A binder for this site on an SCP2 domain-containing protein from Rhodobacterales had to satisfy two kinds of chemistry at once. Leucine, phenylalanine and methionine side chains offered a greasy surface to cover, but beside them lay charged side chains and polar backbone groups, which are costly to take out of water without a partner. All the structures and outcomes described here came from computational prediction, and none was measured at the bench.

Target sequence: MFTNLTRTAGPGSKVAAMAPLLDMKLMLSSDTDDVLVTIREGAVTQCTPGPHVMASYDTRLVATTEAWTEYLAAVPRPGYHDIFALLRAGSIRFEGNLLPMMQNLLYIKRLLASLRPEVTA

Starting design, a helical minibinder of 92 residues: SPESVAAFDRNVEQAEKKLEKSDDLAGIAKKLLKIVKKSTNPQFKELMKQLEELVKNGASDETIIDKIVELILLGIFNDPKLGEEALYVVLN

Modelled complex:
């Protein structure tokens, strides 16, 4: 689900250019997976699937597989289109140190949205 | 940190309760836009633009509340004085 980030937000990507000084580790958790996303200078350099033993991360985003699937749809339904809509619905939790995410919120939203299938018009 | 998460949860809950009872979300949004207008932070500018468009286009109350909560939280983490001013507007 999340391992494509090395392709969509890797070195040289448009996403990476949005936060070129950001170093952080982001844990993305679903019902079945914990994927550790390593970000160096804004680029996703590694996605490490679980299981994890004492993994170090800054921020963790926790949602059900269903909630992630809805959020990552090409055109998400209302209420599933934004992580803050998911937060208010109780469909996602933010855990750990939230500061690096909240200081780079536009980047984080673009990073996650990069996993959405493209819509051809 | 645990304190960062706890403060985040309280502020979200407080703002949500007040906003859900409001009958003038557009008025609250206009006051918030005036408060954050002075910020040069690109993230605030983008959220202000999004909030303004949601109000203009007659978005649902739920969608407007989502954006207001996001703006308050961005303030708390990036500009605590602005975050407190935004929260004051919502609560009063």

In the starting model, the binder's fourth helix ran across the site from target R88 to target L98, L99 and M102. Its first helix approached target R88, F94 and L98, and its third met the target stretch from Q103 to L106. Each trial was made on the running best and compared with it, beginning with this design.

Trial 1, E46I, sharply decreased predicted affinity. Binder E46, in the third helix, had rested against target L106, and the isoleucine variant could not be placed on the target with confidence. A leucine neighbour might seem to invite a hydrophobic partner, so that contact alone did not explain the loss.

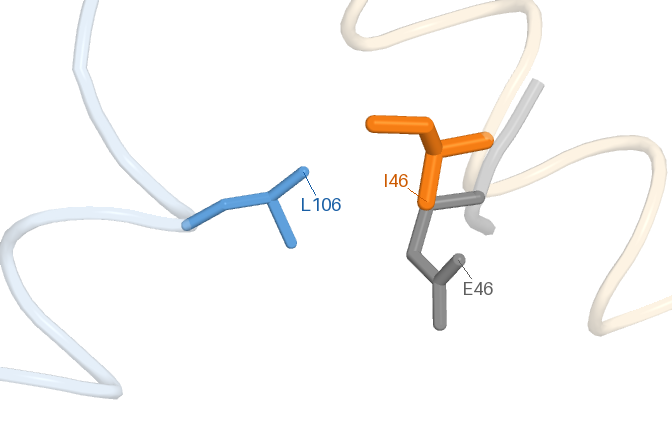
Binder change E46I beside target L106, with the old side chain in gray, the new one in orange and the target in blue. Dashes in these pictures mark polar contacts in a single prediction; the text counts only contacts that most of the models share.

In trial 2, V69L gave what was expected to be a weaker binder. Binder V69, on the fourth helix, had lain against target R88, and with leucine no reliable complex emerged. Leucine is larger and branches farther from the backbone, a shape that may have fitted poorly beside the arginine.

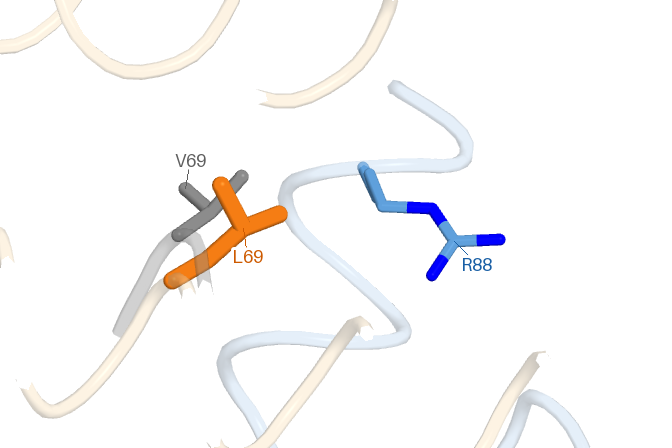
Binder change V69L with target R88.

With L73K in trial 3, predicted affinity fell steeply. Binder L73 had covered target F84 from the fourth helix, whereas the variant had no well-defined binding mode. Lysine probably brought a charge onto an aromatic surface where it would lose water and find no acidic partner.

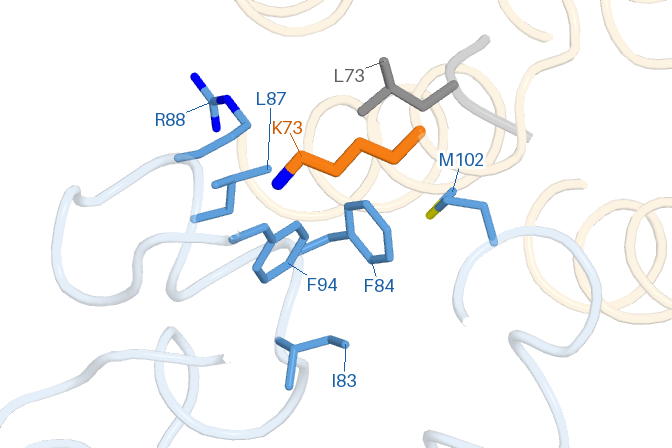
Binder change L73K, overlaid on the earlier design's pose, among target residues including F84, L87 and F94.

Trial 4 introduced F77L, and the result was expected to be a much weaker binder. The ring of binder F77, farther along the fourth helix, had spanned target L98, L99 and M102. Leucine kept the hydrophobic character but left the docking uncertain, suggesting that this patch needed the reach and flat face of a ring.

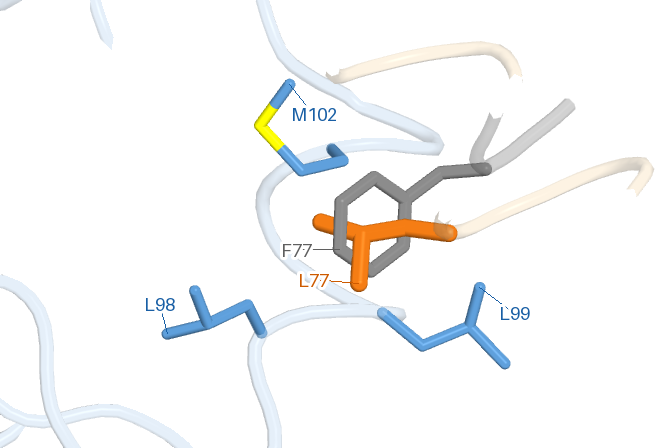
Binder change F77L facing target L98, L99 and M102.

N78E, in trial 5, brought a large decrease in predicted affinity. Binder N78 had hydrogen-bonded to the backbone of target M102 and leaned on target Q103; the variant gave no trustworthy arrangement. Asparagine can donate a hydrogen bond and ionized glutamate cannot, so the change may have put an unsatisfied charge against the target backbone.

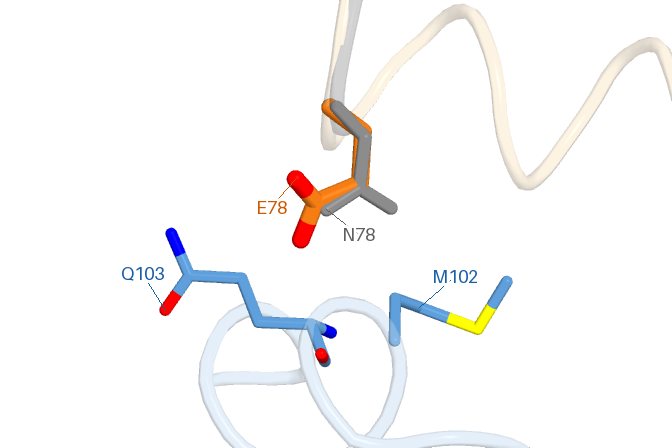
Binder change N78E next to target M102 and Q103.

Trial 6 combined Q43N/E70V, and predicted affinity dropped far below that of the running best. Binder Q43, in the third helix, had hydrogen-bonded to the backbone of target Q103, L105 and L106. Binder E70, in the fourth, had touched target F84 and L105 and formed a salt bridge with target K109. Shortening the amide or removing the charge could each have done harm, but the variant lacked a dependable pose and the effects could not be separated.

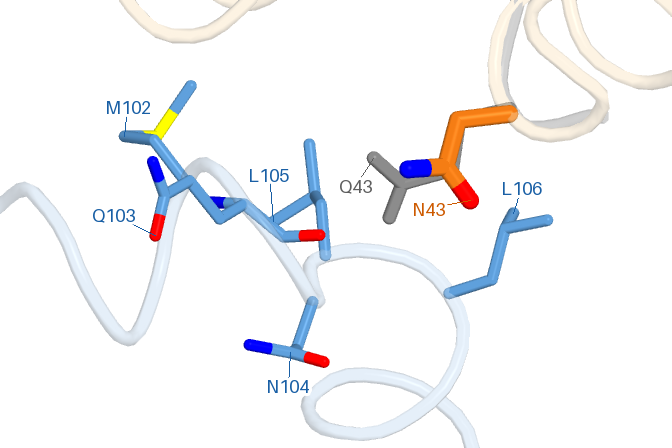
Binder change Q43N, overlaid on the earlier design's pose, with target M102 through L106.

The E70F variant of trial 7 was expected to bind far more weakly. Phenylalanine removed an acid that had sat near the like charge of target D82, but it also gave up the pairing with target K109, and no convincing complex was found. The salt bridge may have outweighed the repulsion, or the ring may have been too bulky.

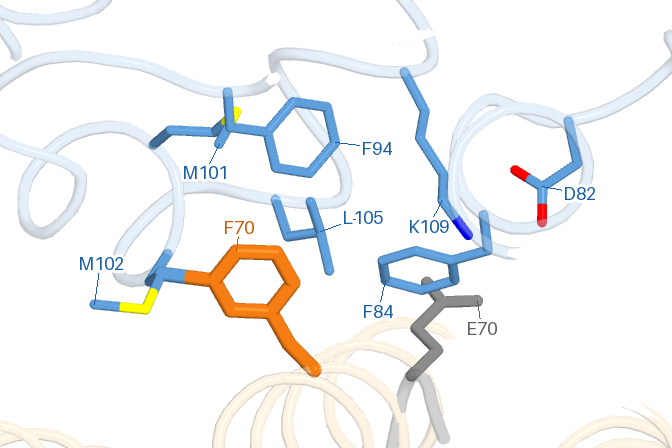
Binder change E70F among target residues including D82, F84, L105 and K109.

In trial 8, Q43I greatly lowered predicted affinity. An isoleucine side chain could make none of the hydrogen bonds from binder Q43 to the backbone of target Q103, L105 and L106, and the binder's placement became uncertain. Despite its leucines, this stretch seemed to call for a polar group that could reach the main chain.

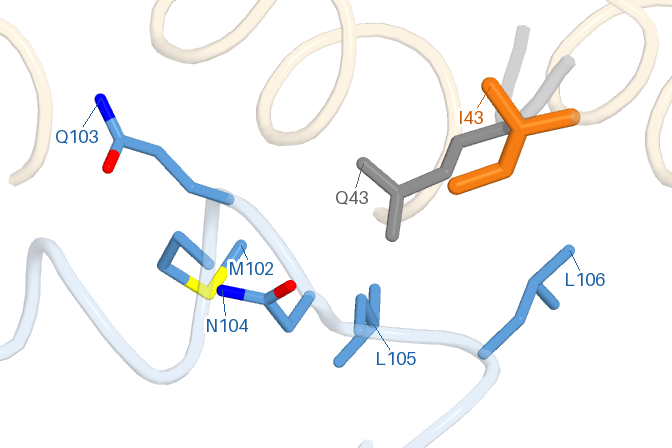
Binder change Q43I alongside target M102 through L106.

Trial 9, N78S, produced a design expected to be a much weaker binder, with no settled position on the target. Serine can donate a hydrogen bond, but it was probably too short to reach the backbone of target M102 while also contacting target Q103. Taken with N78E, this suggested that both the length and the chemistry of asparagine mattered.

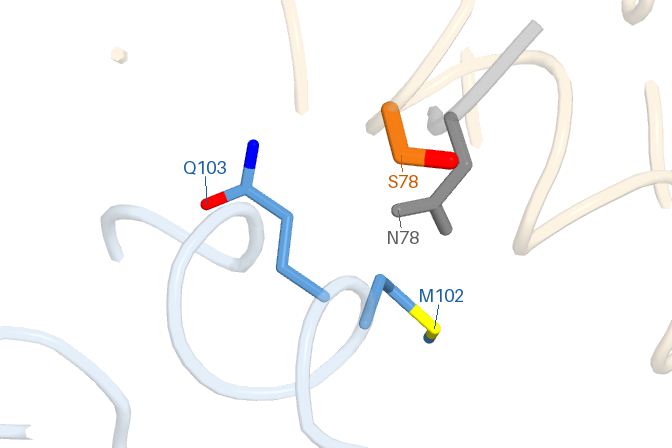
Binder change N78S with target M102 and Q103.

Trial 10 paired E16D/E62N, and predicted affinity increased greatly. On the binder's first helix, D16 kept the salt bridge to target R88 but no longer lay against it as the glutamate had. On the fourth, binder E62 had only grazed that arginine, whereas N62 made a backbone hydrogen bond with it. Elsewhere binder V5 met target L98, binder D66 stopped packing against target R88, and binder K67 lost its salt bridge to target D82.

Removing one acid from the cluster around the arginine may have eased repulsion and improved the geometry, although neither change was tested alone. Both were carried forward in the new running best.

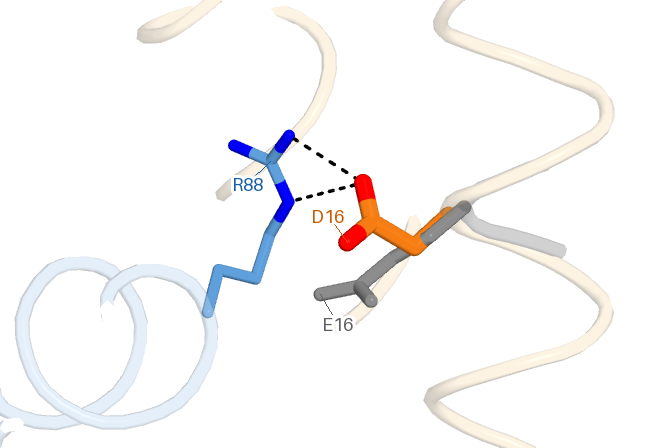
Binder change E16D beside target R88.

F77E, in trial 11, cut predicted affinity severely. It put a carboxylate where the binder's ring had covered target L98, L99 and M102, and the complex could no longer be modelled reliably. Those nonpolar side chains offered nothing to compensate a charge, which probably added to the cost of losing the ring.

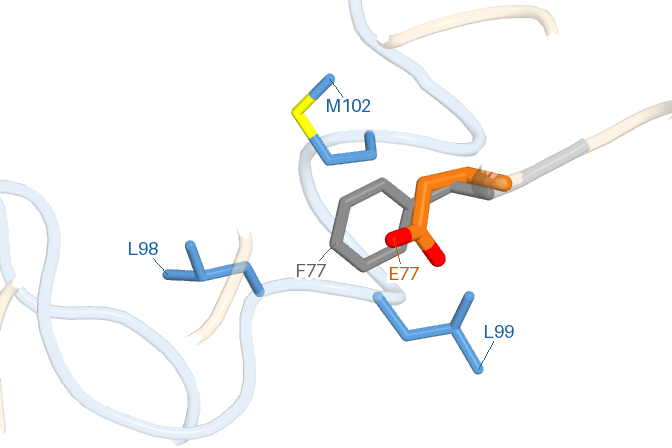
Binder change F77E facing target L98, L99 and M102.

Trial 12 made the change L47I, giving a design expected to be a stronger binder. Neither side chain at this position in the binder's third helix kept up any contact with the target. Nearby, however, binder Q43 gained a hydrogen bond to the backbone of target M102 and packing against target L105. Binder D66 again lay against target R88, while binder V5 lost touch with target E95 and L98. The benefit was presumably indirect, perhaps a shift in how the third helix sat, and I47 joined the running best.

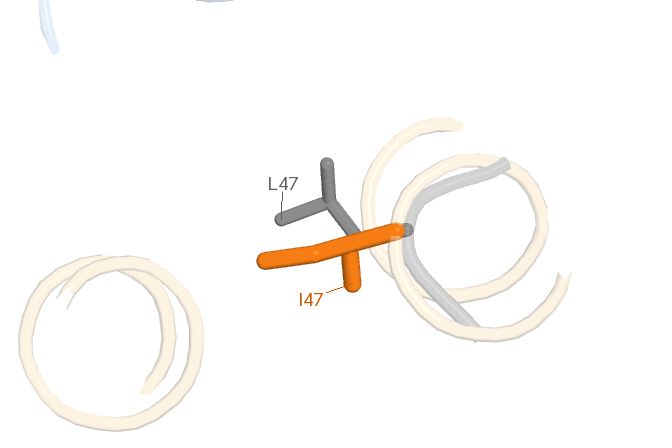
Binder change L47I, with no target residue near enough to be drawn.

With E70Y in trial 13, the design was expected to be a far weaker binder. Tyrosine offered a hydroxyl but no negative charge to replace the salt bridge from binder E70 to target K109, and its docking was unresolved. Every replacement tried here had removed that charge, which pointed to the acid as important, although poor fit against target F84 and L105 remained possible.

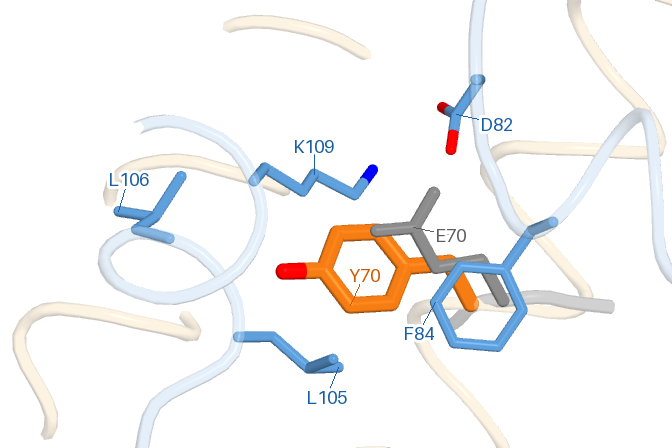
Binder change E70Y with target D82, F84, L105, L106 and K109.

Trial 14, I65L, caused a large fall in predicted affinity. Both isomers, on the binder's fourth helix, rested against target R88, and binder V5 even regained contact with target E95. The contacts did not account for this result.

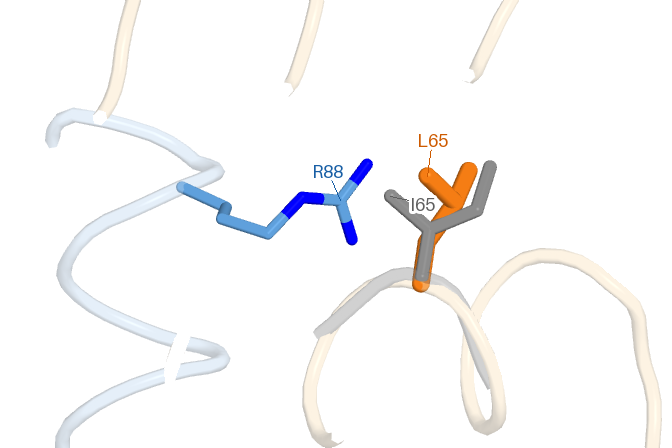
Binder change I65L next to target R88.

In trial 15, L74F increased predicted affinity. Binder F74 lay against target L105 from the fourth helix, as the leucine had, and its broader face may have covered that side chain better. The first helix also engaged more, with binder V5 meeting target E95 and L98 and binder V12 meeting target L87. In exchange, binder Q43 gave up its hydrogen bond to target M102 and its packing against target N104 and L105. The gain may therefore have involved a small resettling of the whole binder, and F74 was kept in the running best.

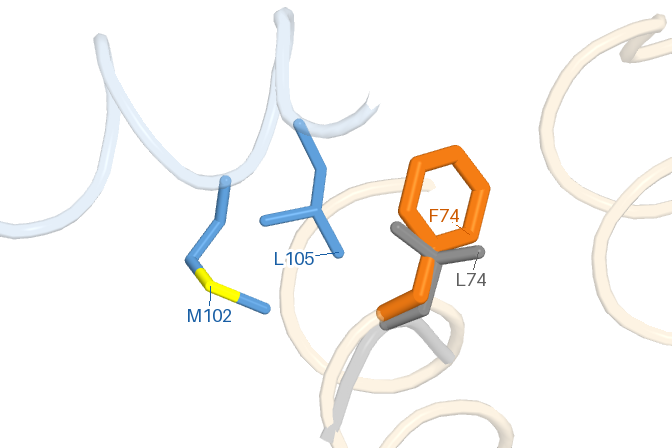
Binder change L74F with target M102 and L105.

Trial 16 combined L33K/V69I and left predicted affinity essentially unchanged. Binder position 33, in the second helix, had no lasting contact with the target before or after, and binder I69 lay against target R88 as valine had. Isoleucine shares valine's branching near the backbone, which might explain why it was tolerated where leucine was not, though the background and the accompanying change also differed. Neither change was kept.

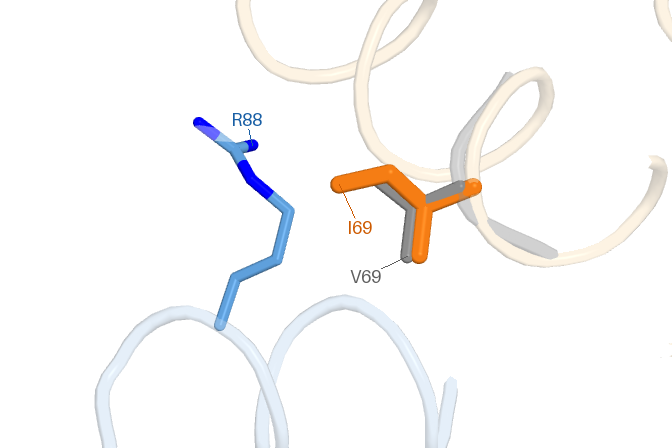
Binder change V69I beside target R88.

F77Y, in trial 17, was expected to bind about as well as the running best and was not carried forward. Binder Y77 covered target L98, L99 and M102 just as phenylalanine had. Set against leucine and glutamate at this position, it supported the idea that the aromatic ring was what counted, with the hydroxyl making little difference.

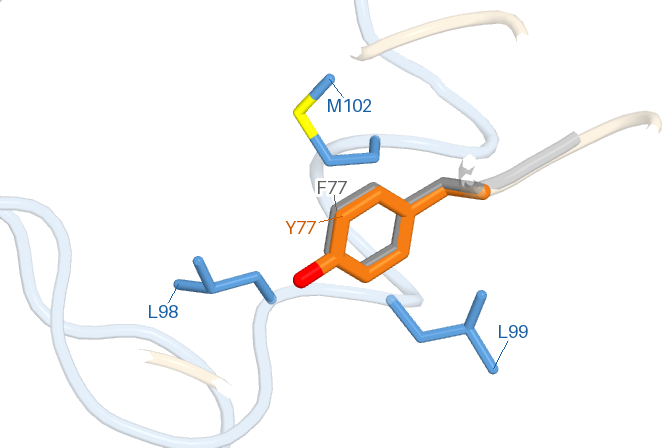
Binder change F77Y facing target L98, L99 and M102.

Trial 18 introduced D66L, and predicted affinity decreased sharply. Binder D66, on the fourth helix, had touched target A85 and formed a salt bridge with target R88; leucine touched both but could not pair with the charge. Binder N62 also lost its backbone hydrogen bond to that arginine and binder V69 its contact, although binder D16 now lay against it. The aspartate probably helped hold the arginine where its other partners could reach it.

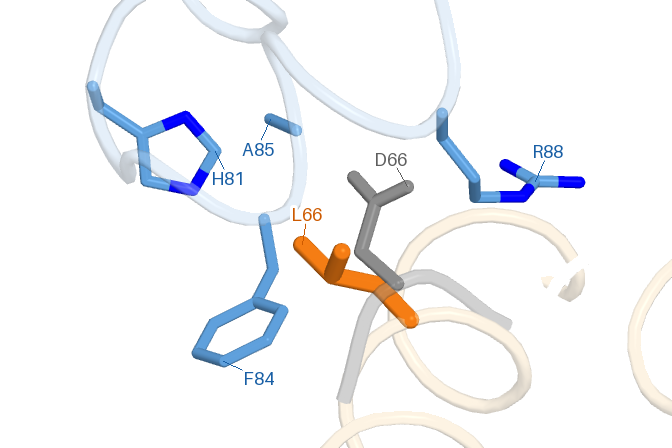
Binder change D66L among target H81, F84, A85 and R88.

The best design overall was that of trial 15, carrying E16D/L47I/E62N/L74F. It was expected to be a much stronger binder than the start, and its interface was modelled with confidence.

Final sequence: SPESVAAFDRNVEQADKKLEKSDDLAGIAKKLLKIVKKSTNPQFKEIMKQLEELVKNGASDNTIIDKIVELILFGIFNDPKLGEEALYVVLN

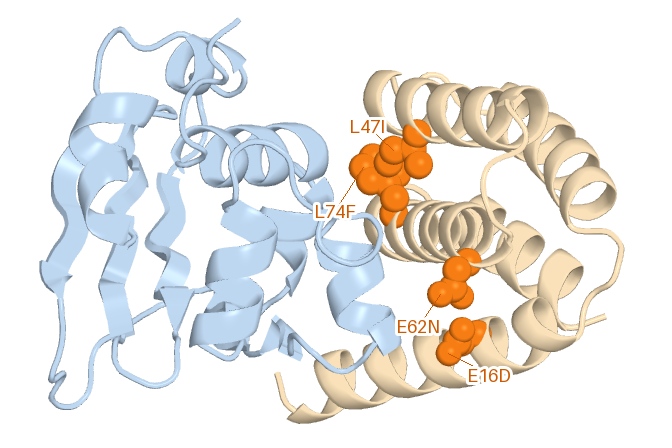
The whole final complex, with the target in pale blue, the binder in pale orange and the side chains that differ from the start as orange spheres.

Taken together, the predictions favored a hydrophobic face on the binder's fourth helix: L73 on target F84, phenylalanine at binder position 74 on target L105, and phenylalanine or tyrosine at binder position 77 across target L98, L99 and M102. Binder V5, F8 and V12 extended this cover in the final model, though they were never varied. At its edge the predictions favored amides that reached the target backbone, binder Q43 and N78, along with E46 and I47 in the binder's third helix.

Around target R88 they favored acids at binder positions 16, 20 and 66, with the clearest evidence for D66, while binder D16 and N62 were supported only as a pair and E20 only by its contact. Side chains branched near the backbone suited binder positions 65 and 69, and binder E70 suited target K109. What the predictions disfavored was charge on the hydrophobic face, loss of the ring at binder position 77, replacement of the backbone-binding amides, and trading the acids at binder positions 46, 66 or 70 for greasier side chains.